Researcher: The target is a bacterial cytochrome c domain-containing protein: MRLHALLVITLVAACGEDVIGEDTAASCPPTDPPSFTNFGEAFFTSYCLDCHSQAKRGDDRNGAPVTIDFDTRSLVRENTSRIDKQAAFGPAAQNRLMPPSDHAAQPTDAERIRLGEYIGCEIGR

The starting nanobody binder, numbered sequentially along its chain, is: QVQLVESGGGVVQPGRSLRLSCAASGSISSINIMGWYRQAPGKQRELVASINLLLSSINYADSVKGRFTISRDNSKNTMYLQMNSLKPEDTAVYYCYANAALFSGGIRGKDEKYWGQGTQVTVSS

Here is the predicted structure of the unmutated complex.
């Protein structure tokens, strides 16, 4: 049959699926560890708070679940497993589910690695 | 309260170069991300390159890595996109983008997103 019909079907299916992320197993580096002050605040401000902020309501959240927010270190610490499994890179996983692919700003691979290290520091790993 | 003005678009032959400029004015101190997006006819707007001003990082779309360079003038307020080795698939309207992250009393306000009016880049013989 026509190549065009087959290509349309496969492309749509590939773009429509979400993947549940995995624990990265990232650990806190012994030298120059990332902290909320030296890394985390800037990362969440840049890539996450557009949707995951206590200041956002309704459609301004772009589908982010209510109560899942990263405005403060305390809020981030309540969500370390989610952040790790959705957005971080580490030895055991490379998670790219968040931010969604249509979000204007996307972290670099290096920033996702650093995010994993930061989560490791927050949870004592 | 931010105005973005693009310039530098045009019609060029494949393999040639163009340099786009984006001058930012107004309340620019809260800008945390600047970048270039493009939209070809019948396609969705896509990231080309961005600068994260908080983390000092640069992100490129895979399709432009090695050919395009985003930069910012040290006197600030102007961002550039150097586009080398242009291909017909680079034909699009190119938009300057800025995100402003606002804080009031330590609490994140609503982000403000600014788009330029766009500049046409056409690559054809």
């Amino acid at each position: 049959m026509r190549l065009h019909a087959l290509l349309v079907i496969t492309l749509v299916a590939a773009c429509g699926e979400d993947v549940i992320g995995e624990d990265t197993a990232a650990s806190c580096p012994p030298t120059d560890p990332p902290s909320f002050t030296n890394f985390g605040e800037a990362f969440f401000t840049s890539y996450c708070l557009d949707c995951h902020s206590q200041a956002k309501r309704g459609d301004d959240r772009n589908g982010a679940p209510v109560t899942i927010d990263f405005d403060t270190r305390s809020l981030v610490r309540e969500n370390t497993s989610r952040i790790d499994k959705q957005a971080a890179f580490g030895p055991a996983a490379q998670n790219r589910l968040m931010p969604p692919s249509d979000h204007a700003a996307q972290p670099t691979d290096a920033e996702r690695i650093r995010l994993g290290e930061y989560i490791g520091c927050e949870i004592g790993r | 309260q931010v105005q973005l003005v693009e310039s530098g678009g045009g019609v060029v032959q494949p393999g040639r170069s163009l340099r786009l400029s984006c001058a930012a004015s107004g309340s620019i101190s809260s800008i945390n991300i600047m970048g270039w997006y493009r939209q070809a006819p019948g396609k969705q707007r896509e990231l080309v390159a961005s600068i994260n001003l908080l983390l000092s990082s640069i992100n490129y779309a895979d399709s432009v890595k090695g050919r395009f360079t985003i930069s910012r003038d040290n006197s600030k307020n102007t961002m550039y996109l150097q586009m080398n080795s242009l291909k017909p698939e680079d034909t699009a309207v190119y938009y300057c983008y800025a995100n402003a992250a606002l804080f009031s009393g330590g609490i994140r306000g609503k982000d403000e997103k600014y788009w330029g009016q766009g500049t046409q880049v056409t690559v054809s013989s």

Modeller: All structures and binding effects here are computed predictions, not experimental findings.

Researcher: True or false: S57N in CDR2 makes the nanobody a weaker binder.

Modeller: True, it is predicted to be much weaker. The binder's S57 hydrogen-bonds to the target's helical E111, and with asparagine no reliable binding pose emerges. The site may need a small hydroxyl group.

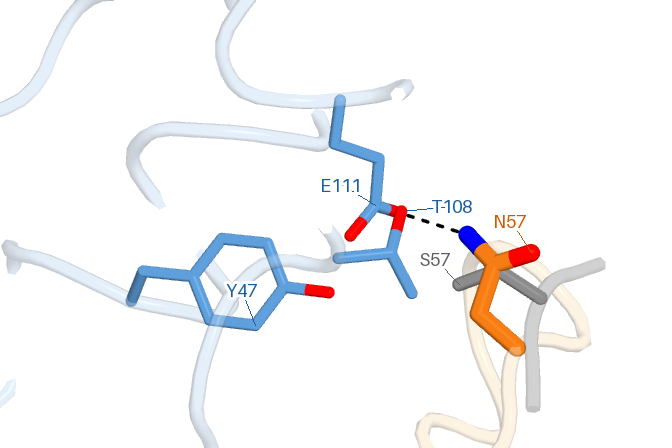
S57N near target Y47, T108 and E111, with the old side chain gray, the new one orange and target residues blue. The close-ups each come from a single predicted structure, whose polar contacts are dashed; the text follows the consensus of the predictions, so the two can differ.

Researcher: Identify the impact of D111E, in the binder's CDR3, on binding strength.

Modeller: Predicted strength is essentially unaffected. Glutamate, like aspartate, leaves a negative charge beside the target's D50, so any repulsion presumably remains. The binder's R108 also loses its hydrogen bond to the backbone of target T45. The parent sequence stays.

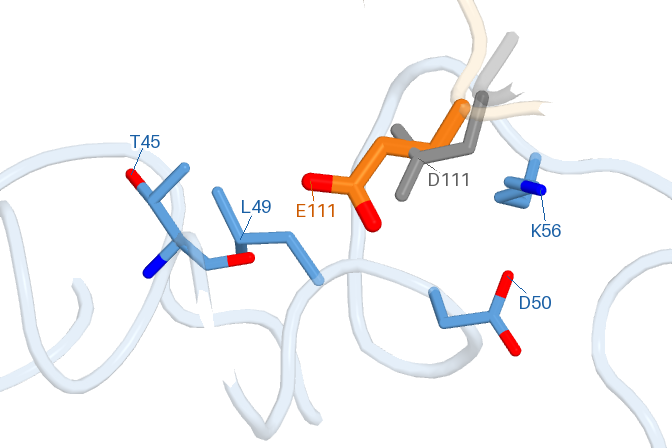
D111E with target T45, L49, D50 and K56.

Researcher: Should I expect S57I to boost binding?

Modeller: No, expect a steep decline in modelled binding. Isoleucine cannot donate serine's hydrogen bond to target E111, and this candidate finds no dependable pose.

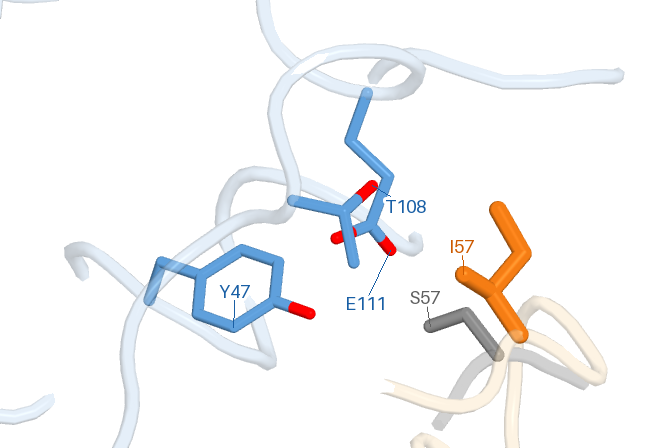
S57I with target Y47, T108 and E111.

Researcher: How do N32K in CDR1 and N59E in CDR2 together alter recognition?

Modeller: Predicted recognition worsens sharply, with no convincing pose. The binder's N32 only grazes target T45 and S46, while its N59 hydrogen-bonds to the backbone of target Q106 and rests against T108. Losing that amide could be costly, but the two mutations cannot be separated.

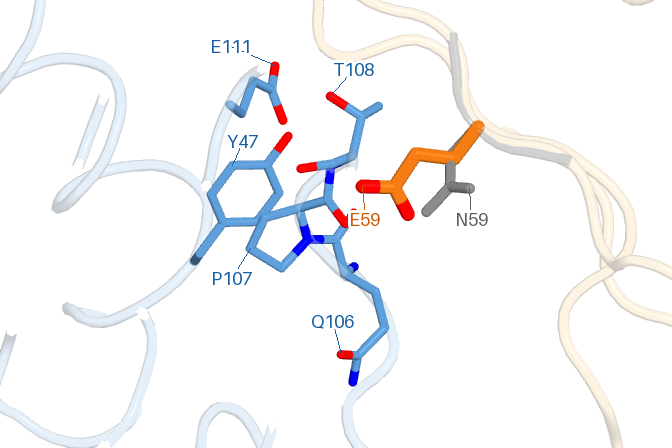
N59E laid onto the parent's pose, with target Y47, Q106, P107, T108 and E111.

Researcher: Could you tell me whether S57I with D111N makes a weaker binder?

Modeller: Yes, a far weaker one in the predictions, again without a reliable pose. D111N removes the negative charge near target D50, but S57I is this damaging alone, so any benefit could be hidden.

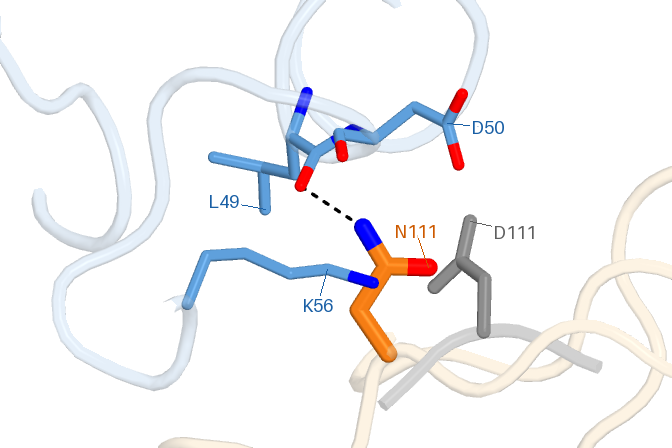
D111N with target L49, D50 and K56.

Researcher: Is binding lost with I33F in CDR1 plus D111S?

Modeller: No, a large gain is predicted. The binder's I33 lies against target S46, whereas F33 meets A105. Its new S111 only brushes target D50 and K56, without the like charge. Aromatic packing and relieved repulsion may both help, even though binder R108 loses its hydrogen bond to target T45 and its contact with L49. This becomes the parent sequence.

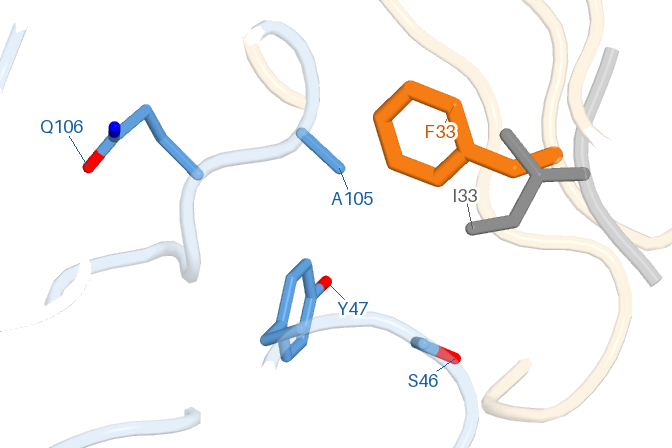
I33F with target S46, Y47, A105 and Q106.

Researcher: True or false: F103A in CDR3 weakens binding.

Modeller: False, modelled binding is stronger. Neither side chain steadily touches the target, so direct contacts do not explain it. The binder's K110 gains contact with target A55, perhaps because CDR3 settles differently. F103A is carried forward.

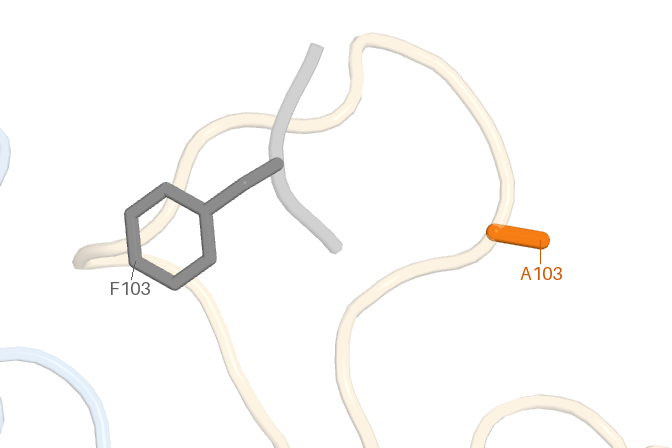
F103A, with the old binder laid onto the new pose and no target residue close enough to draw.

Researcher: Identify the impact of L54V in CDR2.

Modeller: Predicted binding strength drops greatly. Leucine spans the target's helical A42 and T45, while valine keeps only A42. The shorter side chain probably cannot cover this patch.

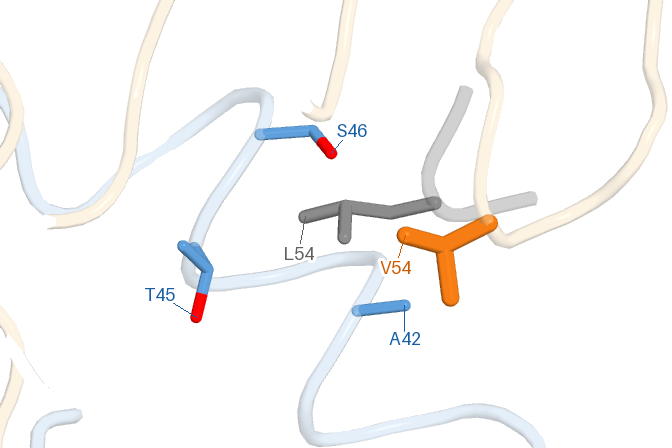
L54V with target A42, T45 and S46.

Researcher: Should I expect F33G to improve binding?

Modeller: No, expect a large decline, with no credible predicted pose. Glycine removes the ring that sits against target A105 and may also loosen the binder's backbone.

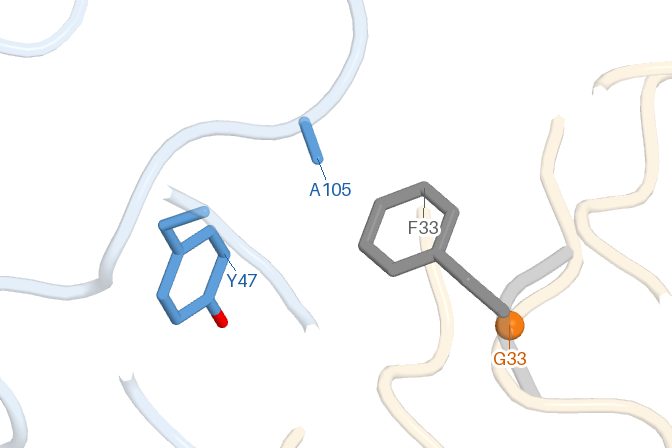
F33G laid onto the parent's pose, with target Y47 and A105.

Researcher: How does I58L in CDR2 alter recognition?

Modeller: Predicted recognition is about the same. Both isomers merely skim target T108, so little seems to depend on their shape. The parent keeps I58.

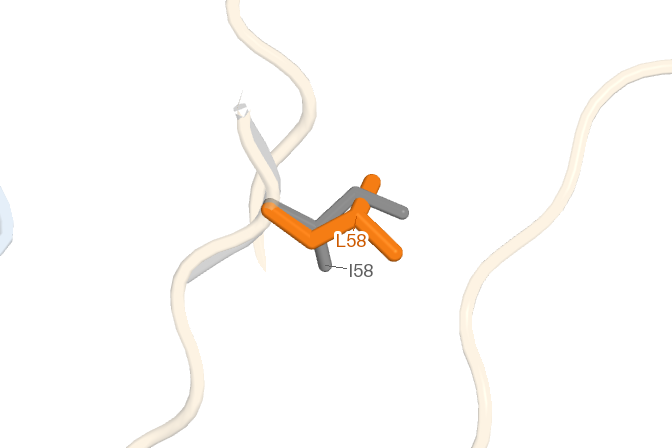
I58L, with no target residue close enough to draw.

Researcher: I wonder whether L55I in CDR2 with G109Q in CDR3 makes a weaker binder.

Modeller: Yes, it is computed to be much weaker. The binder's L55 nestles among target F39, A42, F43, Y47 and E111, and isoleucine, branching nearer the backbone, loses F39 and Y47. Q109 gives up glycine's faint contacts with target L49, S53 and K56, and binder K110 leaves target A55. Poorer aromatic contact is a plausible cause, but neither mutation is isolated.

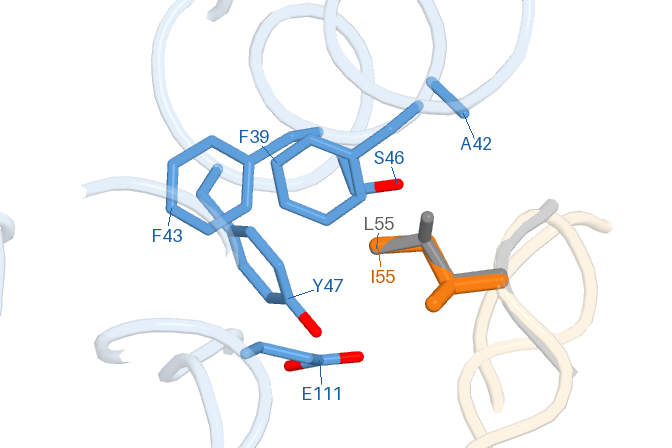
L55I with target F39, A42, F43, S46, Y47 and E111.

Researcher: Is binding lost with Y97F and K113R, both in CDR3?

Modeller: Yes, predicted binding declines. F97 still meets target A104, and R113 keeps the salt bridge to target D50 while lying closer against it. Binder F33 gains target Y47, and binder S111 gains D50 and a backbone hydrogen bond to K56. However, binder N59 loses its bond to target Q106. That loss may outweigh the gains, though I cannot assign it to either mutation.

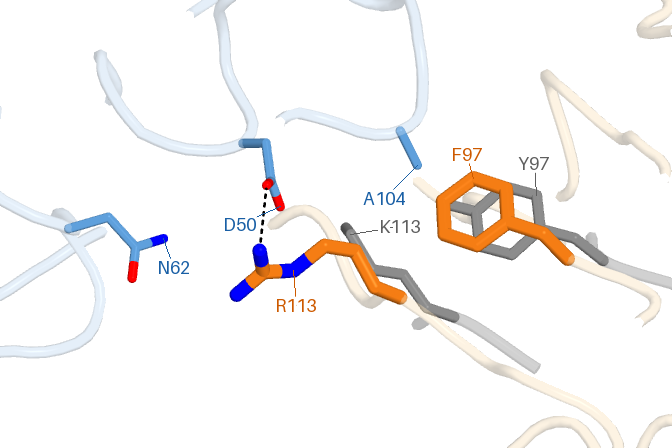
K113R and Y97F with target D50, N62 and A104.

Researcher: True or false: Y97R with S111Q weakens binding.

Modeller: True, and the predicted loss is large. R97 still touches target A104. Q111 trades a faint contact with target D50 for a hydrogen bond to the T45 backbone, and binder K110 loses target A55. The contacts explain little, although a charged arginine may suit alanine less well than a ring does.

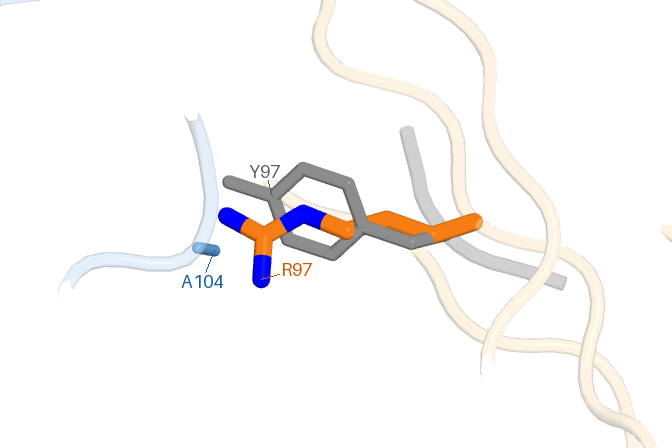
Y97R with target A104.

Researcher: Identify the impact of F33L.

Modeller: Modelled binding strength decreases, though less than with glycine. Leucine still reaches target A105, while binder K113 gains packing against target D50 and binder K110 loses A55. The trend suggests that position 33 benefits from hydrophobic bulk, preferably a ring.

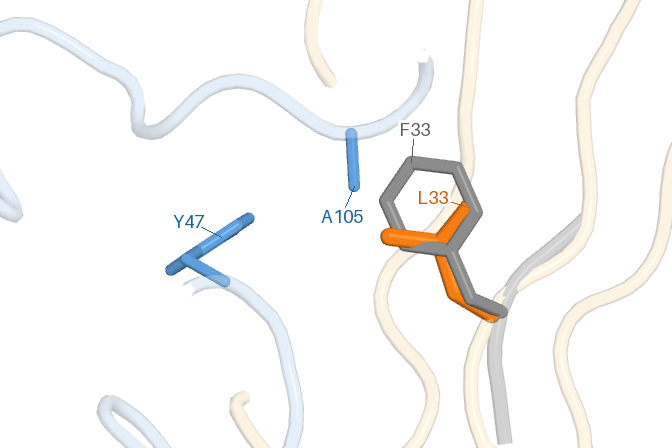
F33L with target Y47 and A105.

Researcher: Should I expect N32Q to boost binding?

Modeller: No, expect no real change in predicted binding. The parent's N32 has no stable target contact, and the longer glutamine only grazes target T45. The mutation is not kept.

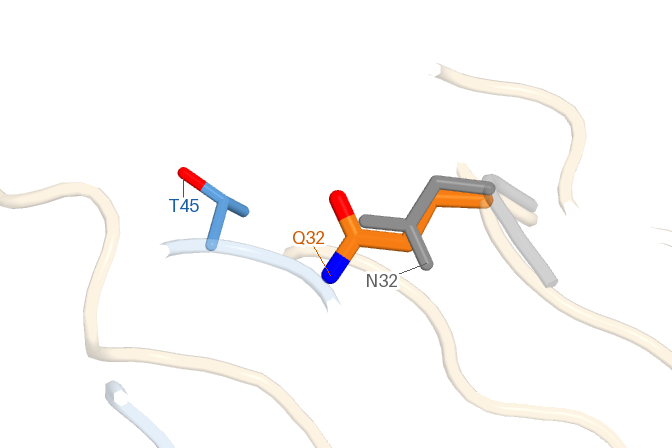
N32Q with target T45.

Researcher: How does G109Y alter recognition?

Modeller: Predicted recognition improves. Where glycine barely reaches the target, tyrosine lies across the loop residues L49, D50, S53 and K56. Its ring and hydroxyl probably suit this partly greasy, partly polar surface, although binder K110 loses target A55. This candidate becomes the parent sequence.

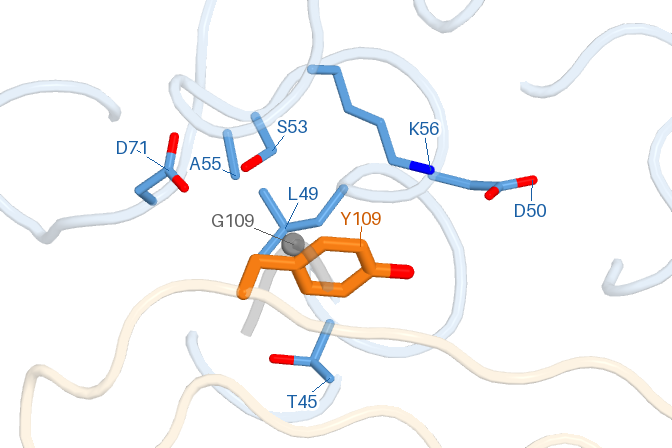
G109Y with target T45, L49, D50, S53, A55, K56 and D71.

Researcher: Might Y109L make this a weaker binder?

Modeller: Yes, far weaker according to the predictions. Leucine holds none of tyrosine's loop contacts, and binder L55 loses target Y47. Hydrophobicity alone seems insufficient without the ring's reach and flat shape.

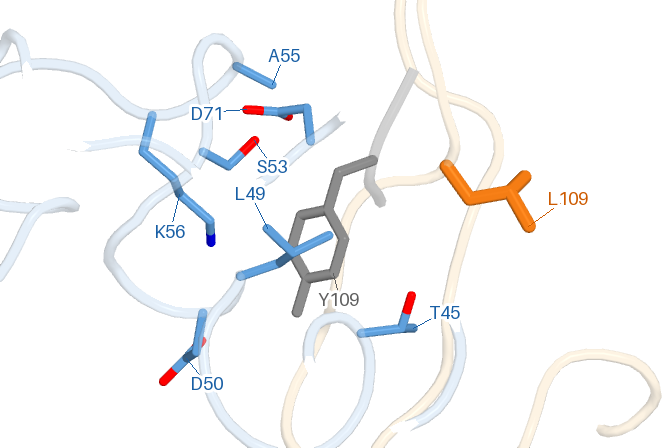
Y109L with target T45, L49, D50, S53, A55, K56 and D71.

Researcher: Is binding lost with S57F and Y109D together?

Modeller: Yes, predicted binding falls heavily, and the pose shifts. F57 presses against target A110 and E111 without serine's hydrogen bond, and D109 gives up the loop patch, just brushing target A55. Binder F33 gains target Y47 and binder N52 bonds to target E111, but binder L55 loses Y47 and binder N59 loses its Q106 bond. Either mutation could be responsible, since other replacements at both positions are costly.

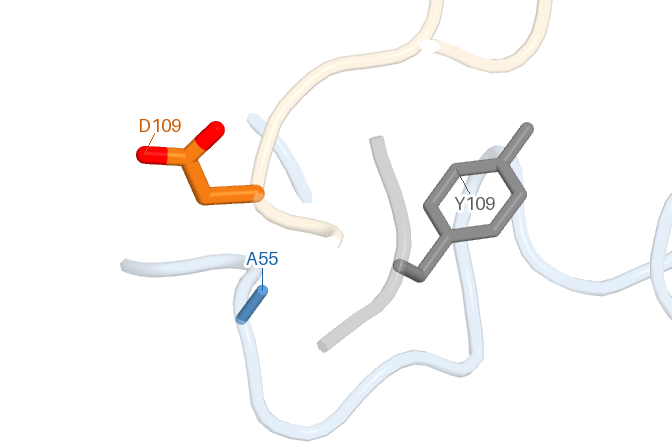
Y109D near target A55, with the old binder laid onto the new pose.

Researcher: Which design is best overall?

Modeller: The one carrying I33F, F103A, G109Y and D111S, which has a confidently modelled interface and is predicted to bind far better than the start: QVQLVESGGGVVQPGRSLRLSCAASGSISSINFMGWYRQAPGKQRELVASINLLLSSINYADSVKGRFTISRDNSKNTMYLQMNSLKPEDTAVYYCYANAALASGGIRYKSEKYWGQGTQVTVSS

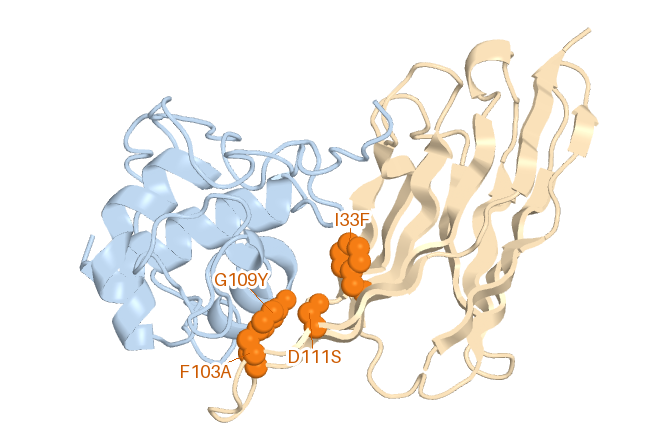
The final complex, with the target pale blue, the binder pale orange and side chains that differ from the start as orange spheres.

Researcher: What does this target want from a binder?

Modeller: The predictions favor leucines at binder positions 54 and 55, covering target A42 and T45 and the aromatic F39, F43 and Y47. Around them, small polar side chains supply hydrogen bonds: binder N52 to target S46 and Y47, S57 to E111, and N59 to the Q106 backbone.

They also favor aromatics on two target loops. Binder F33 meets target A105, binder Y37 and Y97 meet A104, and binder Y109 covers L49, D50, S53 and K56. Near target D50, the best design has a salt bridge from binder K113 and a neutral S111, although the serine's benefit is not isolated. Alanine is preferred to phenylalanine at binder position 103, for unclear reasons.

The changes to avoid in the binder are enlarging S57, shortening L54 and removing the rings at 33 or 109. Conservative swaps at its peripheral positions 32 and 58 are expected to make little difference.